Editing a nanobody against a DUF1292 domain-containing protein

A lone tryptophan marks the site on the target, a DUF1292 domain-containing protein. It sits in a loop leading into a strand rich in aromatic residues and glycine, near an acidic helix.

Target sequence: MTVSIMDAAMTYTKEDGYVGKVQFSVEGHAHEYEITLHSKRGTDWGYGLFFLNESGKEEQLEQVEDELEENDELFDQLVQAAKDKLAP

Starting nanobody (VHH) sequence: EVQLVESGGGLVQPGRSLTLSCAASGFTVSRYYMTWYRQAPGKQRELVAFIMGERTNYADSVKGRFTISRDNAKNSIYLQMNSLRPEDTALYYCAARSGWLFRGHKKERYWGQGTQVTVSS

Backbone model:
């Protein structure tokens, strides 16, 4: 699965921990996605996946969820893209 | 045991409103990707709206007319349907899937039985 990152952000607060989001497209998919990333300490990451603007094909969103569960390189790529935007 | 129970369907005239409810047990709705789907006879299942955290989204055909919401105290989600049209006639059902995951967890998906909405003059 080939993804293109369109935008990324991350913030840190003591109260919320790390909160990030990455907007991306997937080659061959009809619509774009946003992943929300959360980690209290920066080591274990939870996530939520959404259509970015328009509801697309549910089957394609499910494919992205399956890939995020099974493809460590993809997940790490998205986490790193958000981390790169964290202010010093 | 996980259950999703829809209610609030019925027969209504065009232009009227209905509110559908989906009561969940066995999991916390605020931690799941909650979706309303509909399916008319002979047609493919269509996503209508979803909610996860504070994020909502709608199918183009219902934007401005339908609103999804969540009540965490009642562990329920709702679909407010305004300005109903005959083409909104369908079996409406809610679904849940794990939207908040730590890697290595099994993805879980649950479906309700549905509630019929019929819009007819």
């Amino acid at each position: 699965m080939t993804v293109s990152i369109m935008d990324a952000a991350m913030t840190y607060t003591k109260e919320d921990g790390y909160v990030g989001k990455v907007q991306f497209s997937v080659e061959g998919h009809a619509h774009e996605y946003e992943i929300t990333l959360h980690s209290k300490r920066g080591t274990d990451w939870g996530y939520g996946l959404f259509f970015l603007n328009e509801s697309g094909k549910e089957e394609q969103l499910e494919q992205v969820e399956d890939e995020l569960e099974e493809n460590d390189e993809l997940f790490d790529q998205l986490v790193q893209a958000a981390k790169d935007k964290l202010a010093p | 045991e996980v259950q999703l129970v829809e209610s609030g369907g019925g027969l209504v005239q065009p232009g009227r409103s209905l509110t559908l409810s989906c009561a969940a047990s066995g999991f916390t709705v605020s931690r799941y990707y909650m979706t309303w789907y509909r399916q008319a006879p002979g047609k493919q299942r269509e996503l209508v709206a979803f909610i996860m955290g504070e994020r909502t989204n709608y199918a183009d055909s219902v934007k401005g007319r339908f609103t999804i919401s969540r009540d965490n105290a009642k562990n329920s989600i709702y679909l407010q349907m305004n300005s109903l049209r005959p083409e909104d006639t369908a079996l409406y059902y809610c679904a849940a899937r794990s939207g908040w995951l730590f890697r290595g967890h099994k993805k879980e998906r649950y479906w309700g039985q549905g509630t019929q909405v019929t819009v007819s003059s």

All structures and binding changes here are computed predictions, not measurements. Each round edits the template, the best design so far. Residues are numbered sequentially along each chain, not by an antibody scheme.

Round 1 makes Trp100→Leu/Arg103→Tyr/Gly104→His/Lys107→His in CDR3, the nanobody's third binding loop, and predicted affinity goes down. The loop gives up a large ring and positive charge, but neither design can be placed reliably on the target, so contacts cannot explain the drop.

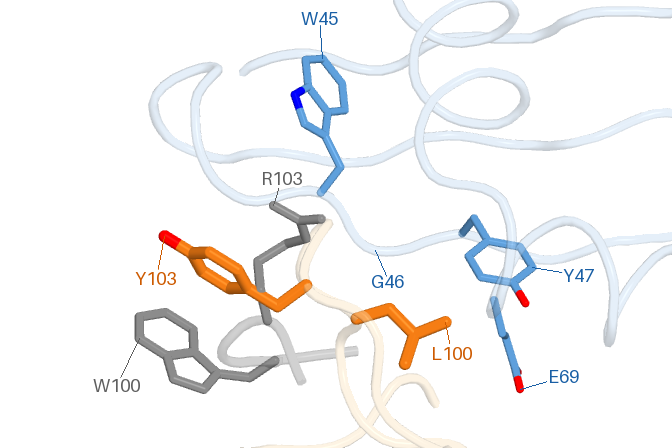
Arg103→Tyr/Trp100→Leu near target Trp45, Tyr47 and Glu69, with the old binder laid onto the new pose, old side chains gray, new ones orange and target residues blue. Only one of the repeated predictions is pictured each time, with dashes for its possible hydrogen bonds; the discussion ignores those that don't recur across predictions.

Round 2 combines Tyr58→Lys/Ser98→Asp/Gly104→Ala across CDR2 and CDR3, and the modelled complex weakens. The binding geometry remains uncertain. An added acid in CDR3 might suit this acidic target poorly, although that is only an inference.

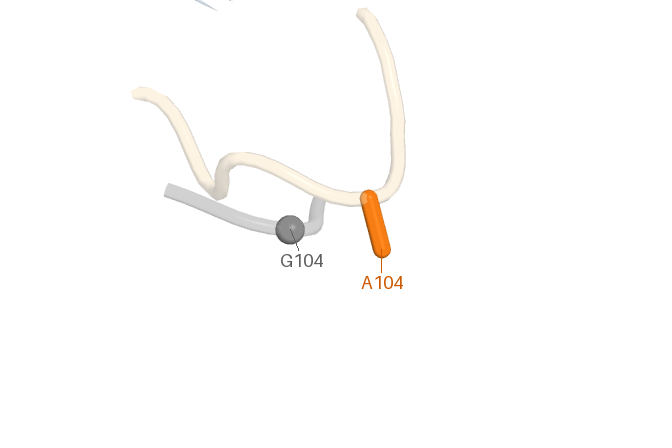
Gly104→Ala, with no target residue near enough to be drawn.

In round 3, the calculations indicate that Arg55→Glu/Leu101→Asn/Phe102→Arg/Lys107→Gln disfavors complex formation. The edits reverse a charge in CDR2 and replace hydrophobic CDR3 side chains with polar ones. No dependable structure shows which change matters.

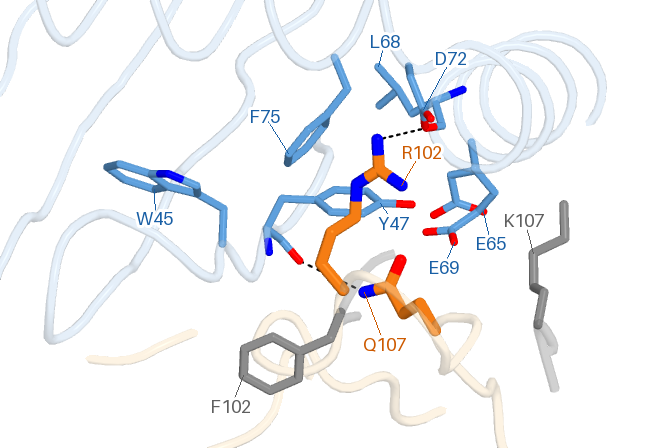
Phe102→Arg/Lys107→Gln beside target Trp45, Tyr47, Glu65, Glu69 and Asp72.

Under Ala59→Thr/Arg97→Tyr/Gly99→Ser/His105→Asn in round 4, expected affinity falls. CDR2 gains a hydroxyl group, while CDR3 loses a positive charge and a flexible glycine. Again, the placement is too uncertain to interpret.

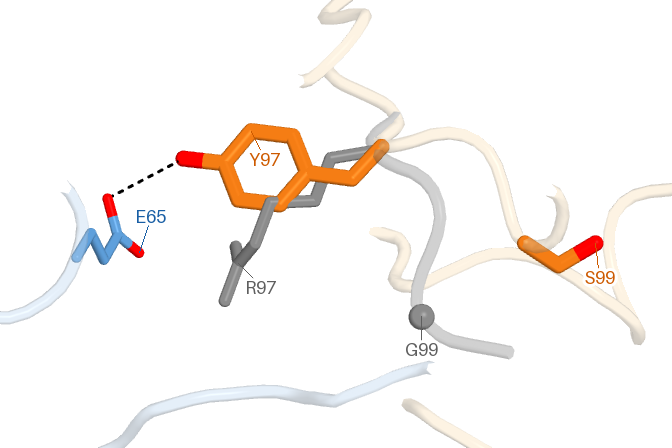
Arg97→Tyr/Gly99→Ser near target Glu65, with the old binder overlaid on the new pose.

Owing to Tyr33→Phe/Arg55→Gln/Ala59→Ser/Gly104→Ala in round 5, the predicted complex weakens. These changes span all three loops and are modest apart from the charge removed in CDR2. No trustworthy contacts explain the result, and the starting design remains the template.

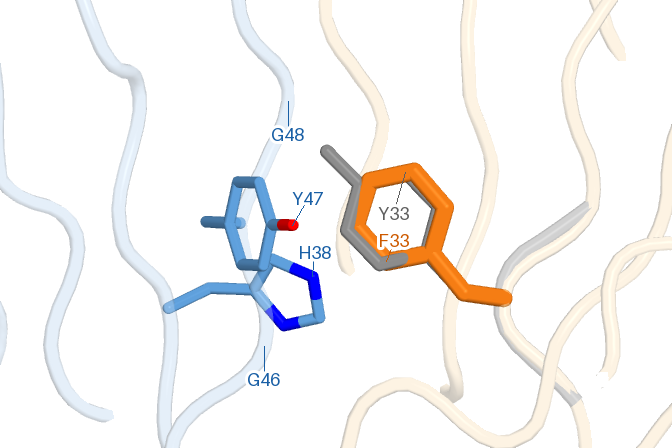
Tyr33→Phe near target His38, Gly46, Tyr47 and Gly48, with the old binder overlaid on the new pose.

Round 6 tests Met52→Tyr/Trp100→Phe/Leu101→Val, which is calculated to favor complex formation. A credible binding arrangement now emerges. In CDR2, Tyr52 rests against target Phe50. In CDR3, Phe100 lies over target His38, Gly46 and Tyr47, where the glycine plausibly leaves room for a ring. Binder Val101 contacts target Tyr47 and shares a backbone hydrogen bond with it, a pairing that may suit valine's preference for extended conformations. No single edit can take the credit, and all three enter the template.

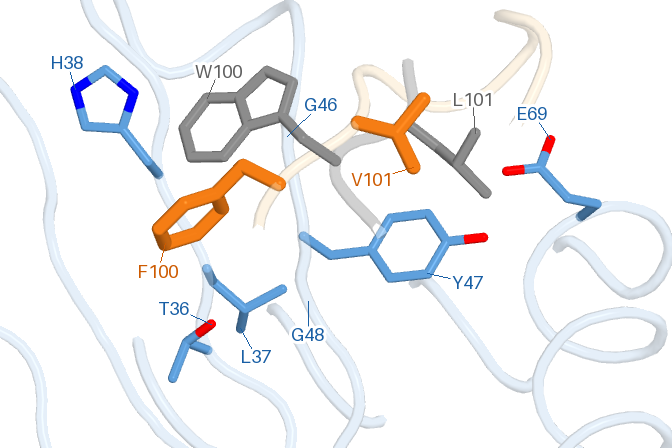
Trp100→Phe/Leu101→Val alongside target His38, Gly46, Tyr47 and Gly48.

Under the CDR3 edits Phe100→Leu/Arg103→Tyr/Gly104→His in round 7, predicted affinity drops sharply. In the template, Arg103 forms a salt bridge with target Asp72, lies against Tyr47 and Phe75, and hydrogen-bonds to the backbone of Leu68 and Glu69. The backbone of binder Gly104 also bonds to target Glu69. The variant has no reliable placement. Tyrosine cannot supply arginine's charge, which is a likely contributor, though the other edits may share the cost.

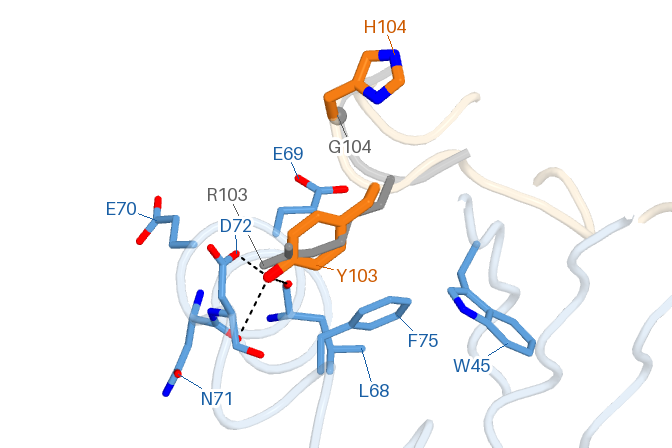
Arg103→Tyr/Gly104→His among target Trp45, Glu69, Asp72 and Phe75.

With Tyr33→Glu/Tyr52→Met/Lys107→Arg/Arg109→Lys in round 8, the modelled complex stays about as strong as before. Glu33 in CDR1 and Met52 in CDR2 still meet target Phe50, suggesting that neither position needs a ring. In CDR3, Arg107 lacks the lysine's salt bridge to target Glu69 and hydrogen bond to Tyr47, while Lys109 keeps a bridge to target Glu62 but not Glu65. Gains elsewhere may compensate: the binder's own Phe50 meets target Phe50, and binder Tyr58 pairs its backbone with target Ser55. The edits are not kept.

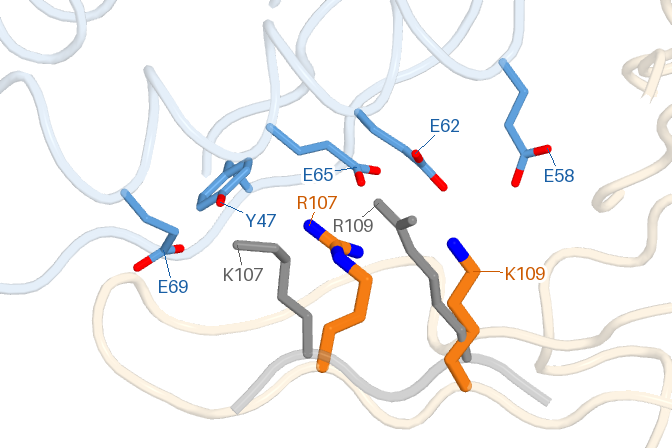
Lys107→Arg/Arg109→Lys facing target Tyr47, Glu62, Glu65 and Glu69.

In round 9, Tyr58→Thr/Phe102→Tyr/Arg103→Lys is computed to be roughly neutral toward complex formation. CDR2 position 58 only grazes target Ser55 with either residue, and Tyr102 in CDR3 still lies against target Trp45 and Gly46. Binder Lys103 loses arginine's hydrogen bonds to the target helix but retains the salt bridge to Asp72 and the backbone pairing with Trp45. A long, positive side chain therefore seems sufficient here. The template is unchanged.

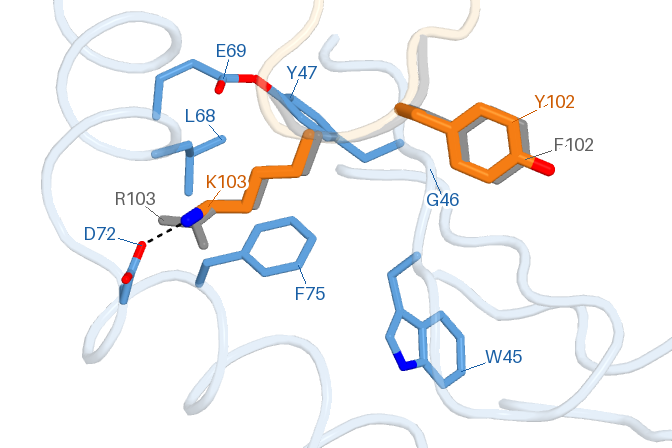
Arg103→Lys/Phe102→Tyr with target Trp45, Gly46, Asp72 and Phe75.

Under Tyr52→Phe/Arg103→Tyr/Lys107→His in round 10, predicted affinity goes down. The CDR2 edit removes only a hydroxyl, but the CDR3 edits put largely uncharged rings where the template has salt bridges to target Asp72 and Glu69. Lost charge pairing is a reasonable explanation, although the variant's own contacts are uncertain.

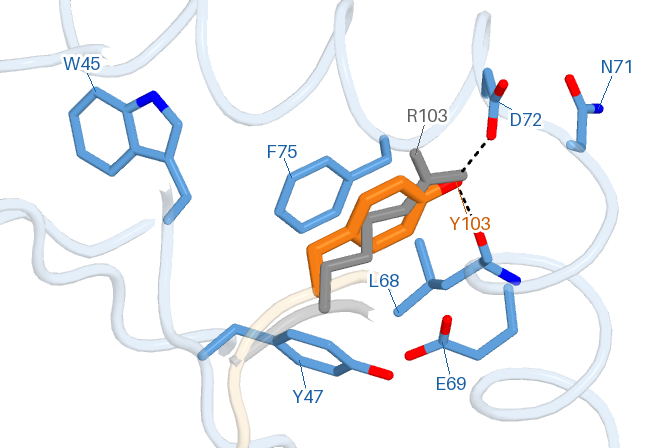
Arg103→Tyr near target Tyr47, Glu69, Asp72 and Phe75.

Round 11 brings Tyr33→Leu/Asn57→Gly/His105→Arg, and the complex keeps about the same predicted strength. Leucine takes over the CDR1 contact with target Phe50. In CDR2, glycine gives up asparagine's hydrogen bond to the backbone of target Asn53 at no evident net cost. CDR3 position 105 has no lasting contact before or after, and the template stays.

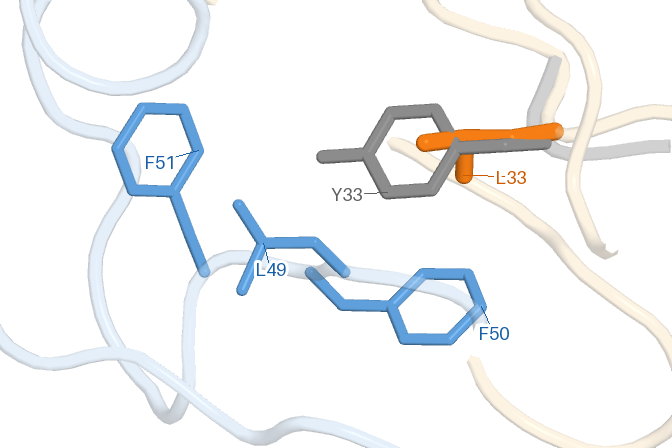
Tyr33→Leu beside target Leu49, Phe50 and Phe51.

For round 12, the calculations indicate that Arg97→Tyr/Phe102→Tyr/Lys107→Gly in CDR3 strongly disfavors complex formation. Template Arg97 pairs with target Glu65 and hydrogen-bonds to the backbone of target Leu49, while template Lys107 pairs with target Glu69. Both charges disappear, and the binding arrangement becomes uncertain. Since Tyr102 is tolerated in round 9, the other two edits are the likelier cause.

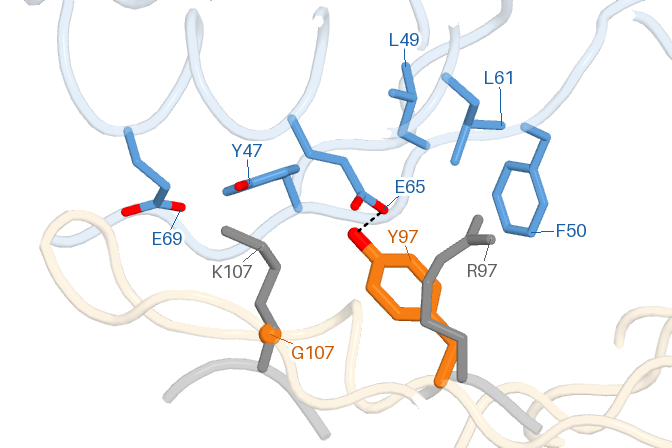
Arg97→Tyr/Lys107→Gly with target Tyr47, Leu49, Glu65 and Glu69.

Under Tyr33→Val/Gly99→Ile/Phe100→Ser in round 13, expected affinity holds about steady. Val33 preserves the CDR1 contact with target Phe50. In CDR3, Ile99 fills space against target Gly48 and Phe50, and Ser100 makes backbone hydrogen bonds to target His38 and Tyr47. Binder Phe50 and Arg55 also reach target Phe50. However, binder Val101 loses its backbone pairing, and binder Phe102 leaves target Trp45 and Gly46. Gains and losses appear to cancel, and the edits are set aside.

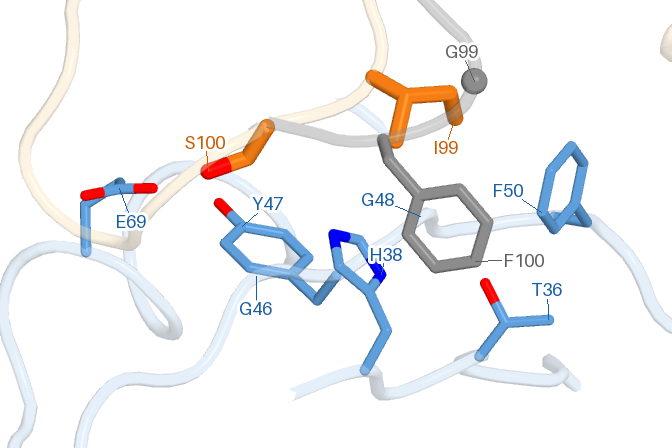
Phe100→Ser/Gly99→Ile along target His38, Tyr47, Gly48 and Phe50.

With Tyr33→Leu/Asn57→Gly/Phe102→Glu in round 14, the modelled complex is about as stable as before. The first two edits behave as in round 11. Glu102 in CDR3 only brushes target Trp45 and Gly46, where phenylalanine lies closely, while binder Arg55 gains contact with target Phe50. The ring at 102 seems dispensable in this setting, but the template is retained.

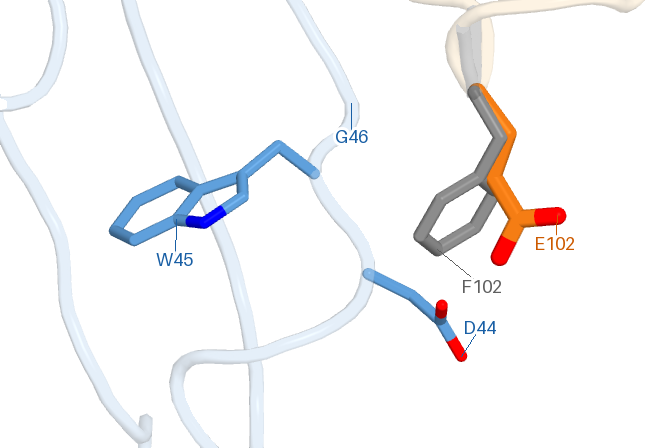
Phe102→Glu next to target Asp44, Trp45 and Gly46.

In round 15, Tyr33→Val/Lys107→Arg/Glu108→Leu is calculated to favor complex formation strongly. In CDR3, Arg107 trades the lysine's bonds to target Tyr47 and Glu69 for salt bridges to Glu65 and Asp66 and a hydrogen bond to the Glu65 backbone. Its broad guanidinium group is well suited to spanning neighboring acids. Binder Leu108 makes no persistent contact, but removing a negative charge may ease repulsion from the target. Val33 in CDR1 stays against target Phe50, joined by binder Arg55. Both Val33 and Arg107 appear in earlier neutral variants, so the gain may depend on Leu108 or on the combination. All three edits enter the template.

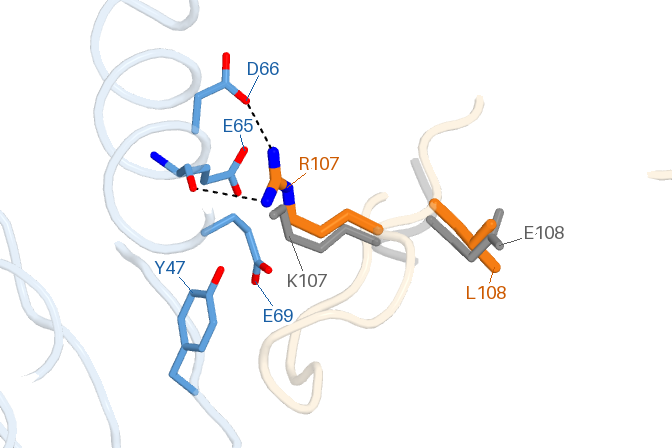
Lys107→Arg/Glu108→Leu with target Tyr47, Glu65, Asp66 and Glu69.

Under Arg55→Tyr/Phe100→Gln/Phe102→Asn in round 16, predicted affinity falls steeply. CDR2 loses the arginine that pairs with target Glu34 and leans on target Phe50. CDR3 exchanges the rings covering target His38 and Trp45 through Tyr47 for polar amides. Each ring is replaceable in an earlier round, so the cost may come from losing both, or from losing the salt bridge. The variant's placement is too doubtful to decide.

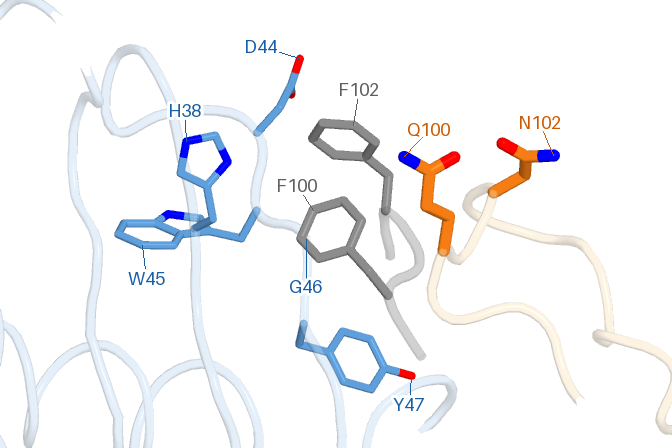
Phe100→Gln/Phe102→Asn near target His38, Trp45 and Tyr47, with the variant overlaid on the earlier design's pose.

Owing to Tyr52→Trp/Phe100→Asp/Val101→Ser/Arg107→His in round 17, the modelled complex weakens greatly. CDR2 gains bulk at its contact with target Phe50, and CDR3 loses both its hydrophobic side chains against target Tyr47 and the arginine serving target Glu65 and Asp66. A more polar, less positive loop probably fits this surface poorly, though no reliable structure confirms it.

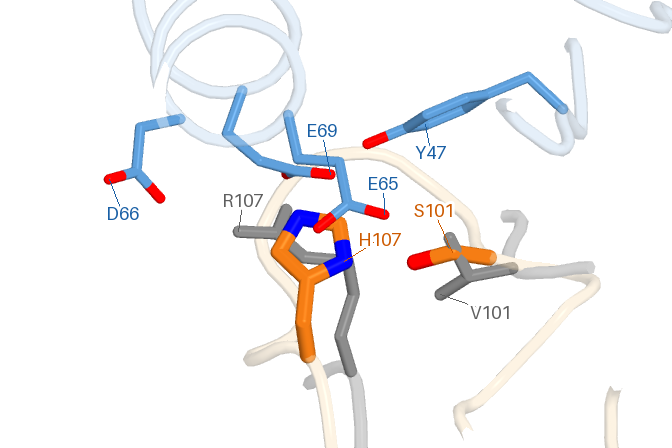
Arg107→His/Val101→Ser beside target Tyr47, Glu65, Asp66 and Glu69.

In round 18, the calculations indicate that Tyr52→Val/Tyr58→Asn/Arg103→Trp heavily disfavors complex formation. CDR2 loses one ring that rests on target Phe50 and another that skims target Asn53 through Ser55. In CDR3, tryptophan cannot form the salt bridge to target Asp72. Like every variant with an aromatic residue at 103, this one lacks a dependable placement, although that edit is never tested alone.

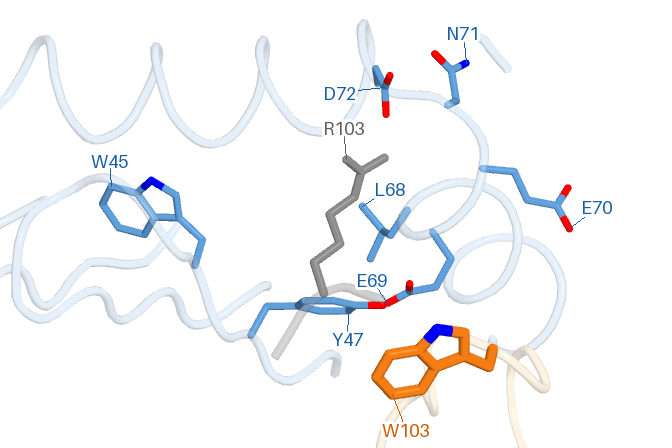
Arg103→Trp near target Trp45, Tyr47, Glu69 and Asp72, with the variant overlaid on the earlier design's pose.

Under Val29→Ile/Arg31→Gly/Thr56→Ile/Asn57→Ser in round 19, predicted affinity goes up. Positions 29 and 31 in CDR1 and 56 in CDR2 have no sustained target contact in either design. The shorter Ser57 in CDR2 keeps the hydrogen bonds that asparagine makes to target Asn53 and Ser55 in this template, but loses the one to the Phe51 backbone. These contacts do not explain the improvement. All four edits are carried forward.

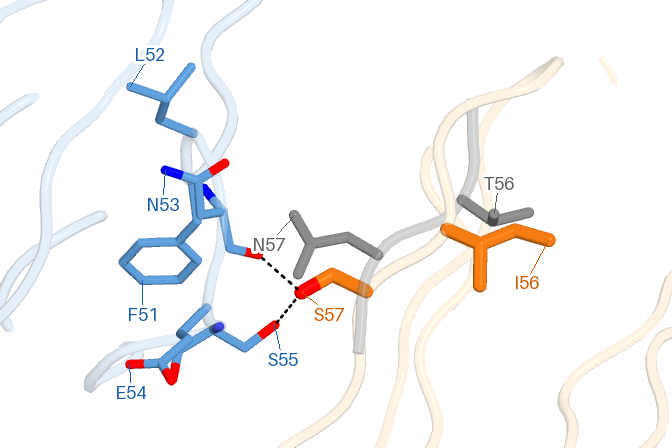
Asn57→Ser/Thr56→Ile beside target Phe51, Asn53, Glu54 and Ser55.

The best design combines the edits of rounds 6, 15 and 19. It is predicted to bind far better than the starting nanobody, with moderate confidence in the modelled interface.

Final sequence: EVQLVESGGGLVQPGRSLTLSCAASGFTISGYVMTWYRQAPGKQRELVAFIYGERISYADSVKGRFTISRDNAKNSIYLQMNSLRPEDTALYYCAARSGFVFRGHKRLRYWGQGTQVTVSS

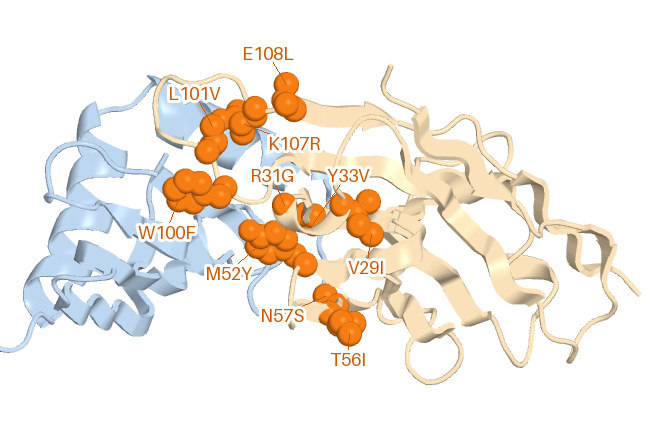
The whole final complex, with the target pale blue, the binder pale orange and side chains that differ from the start as orange spheres.

Against this target, the predictions favor a CDR3 that presents long, positive side chains to the acidic helical surface. In the final design, binder Arg103 pairs with target Asp72, and lysine appears to be an acceptable substitute. Binder Arg97, Arg107 and Arg109 together engage target Glu58, Glu65, Asp66 and Glu69. Within the same loop, Phe100, Val101 and Phe102 cover the target's Trp45 to Tyr47 stretch, with backbone hydrogen bonds from binder positions 101 and 103. Either ring can be spared in some combinations.

Around target Phe50, the models accept varied side chains at binder position 33, and tyrosine or methionine at 52. The favored design also offers Arg55 to target Glu34 and a small hydrogen-bonding residue, Ser57, to target Asn53 and Ser55. Its unedited framework residues Tyr37 and Lys63 meet target Glu58 and Glu54, respectively.

The predictions argue against an aromatic residue at binder position 103, removal of the positive charge at 97 or 107, and making several of positions 100 to 102 polar at once. Because every round changes several residues, these preferences are inferences from combinations of edits.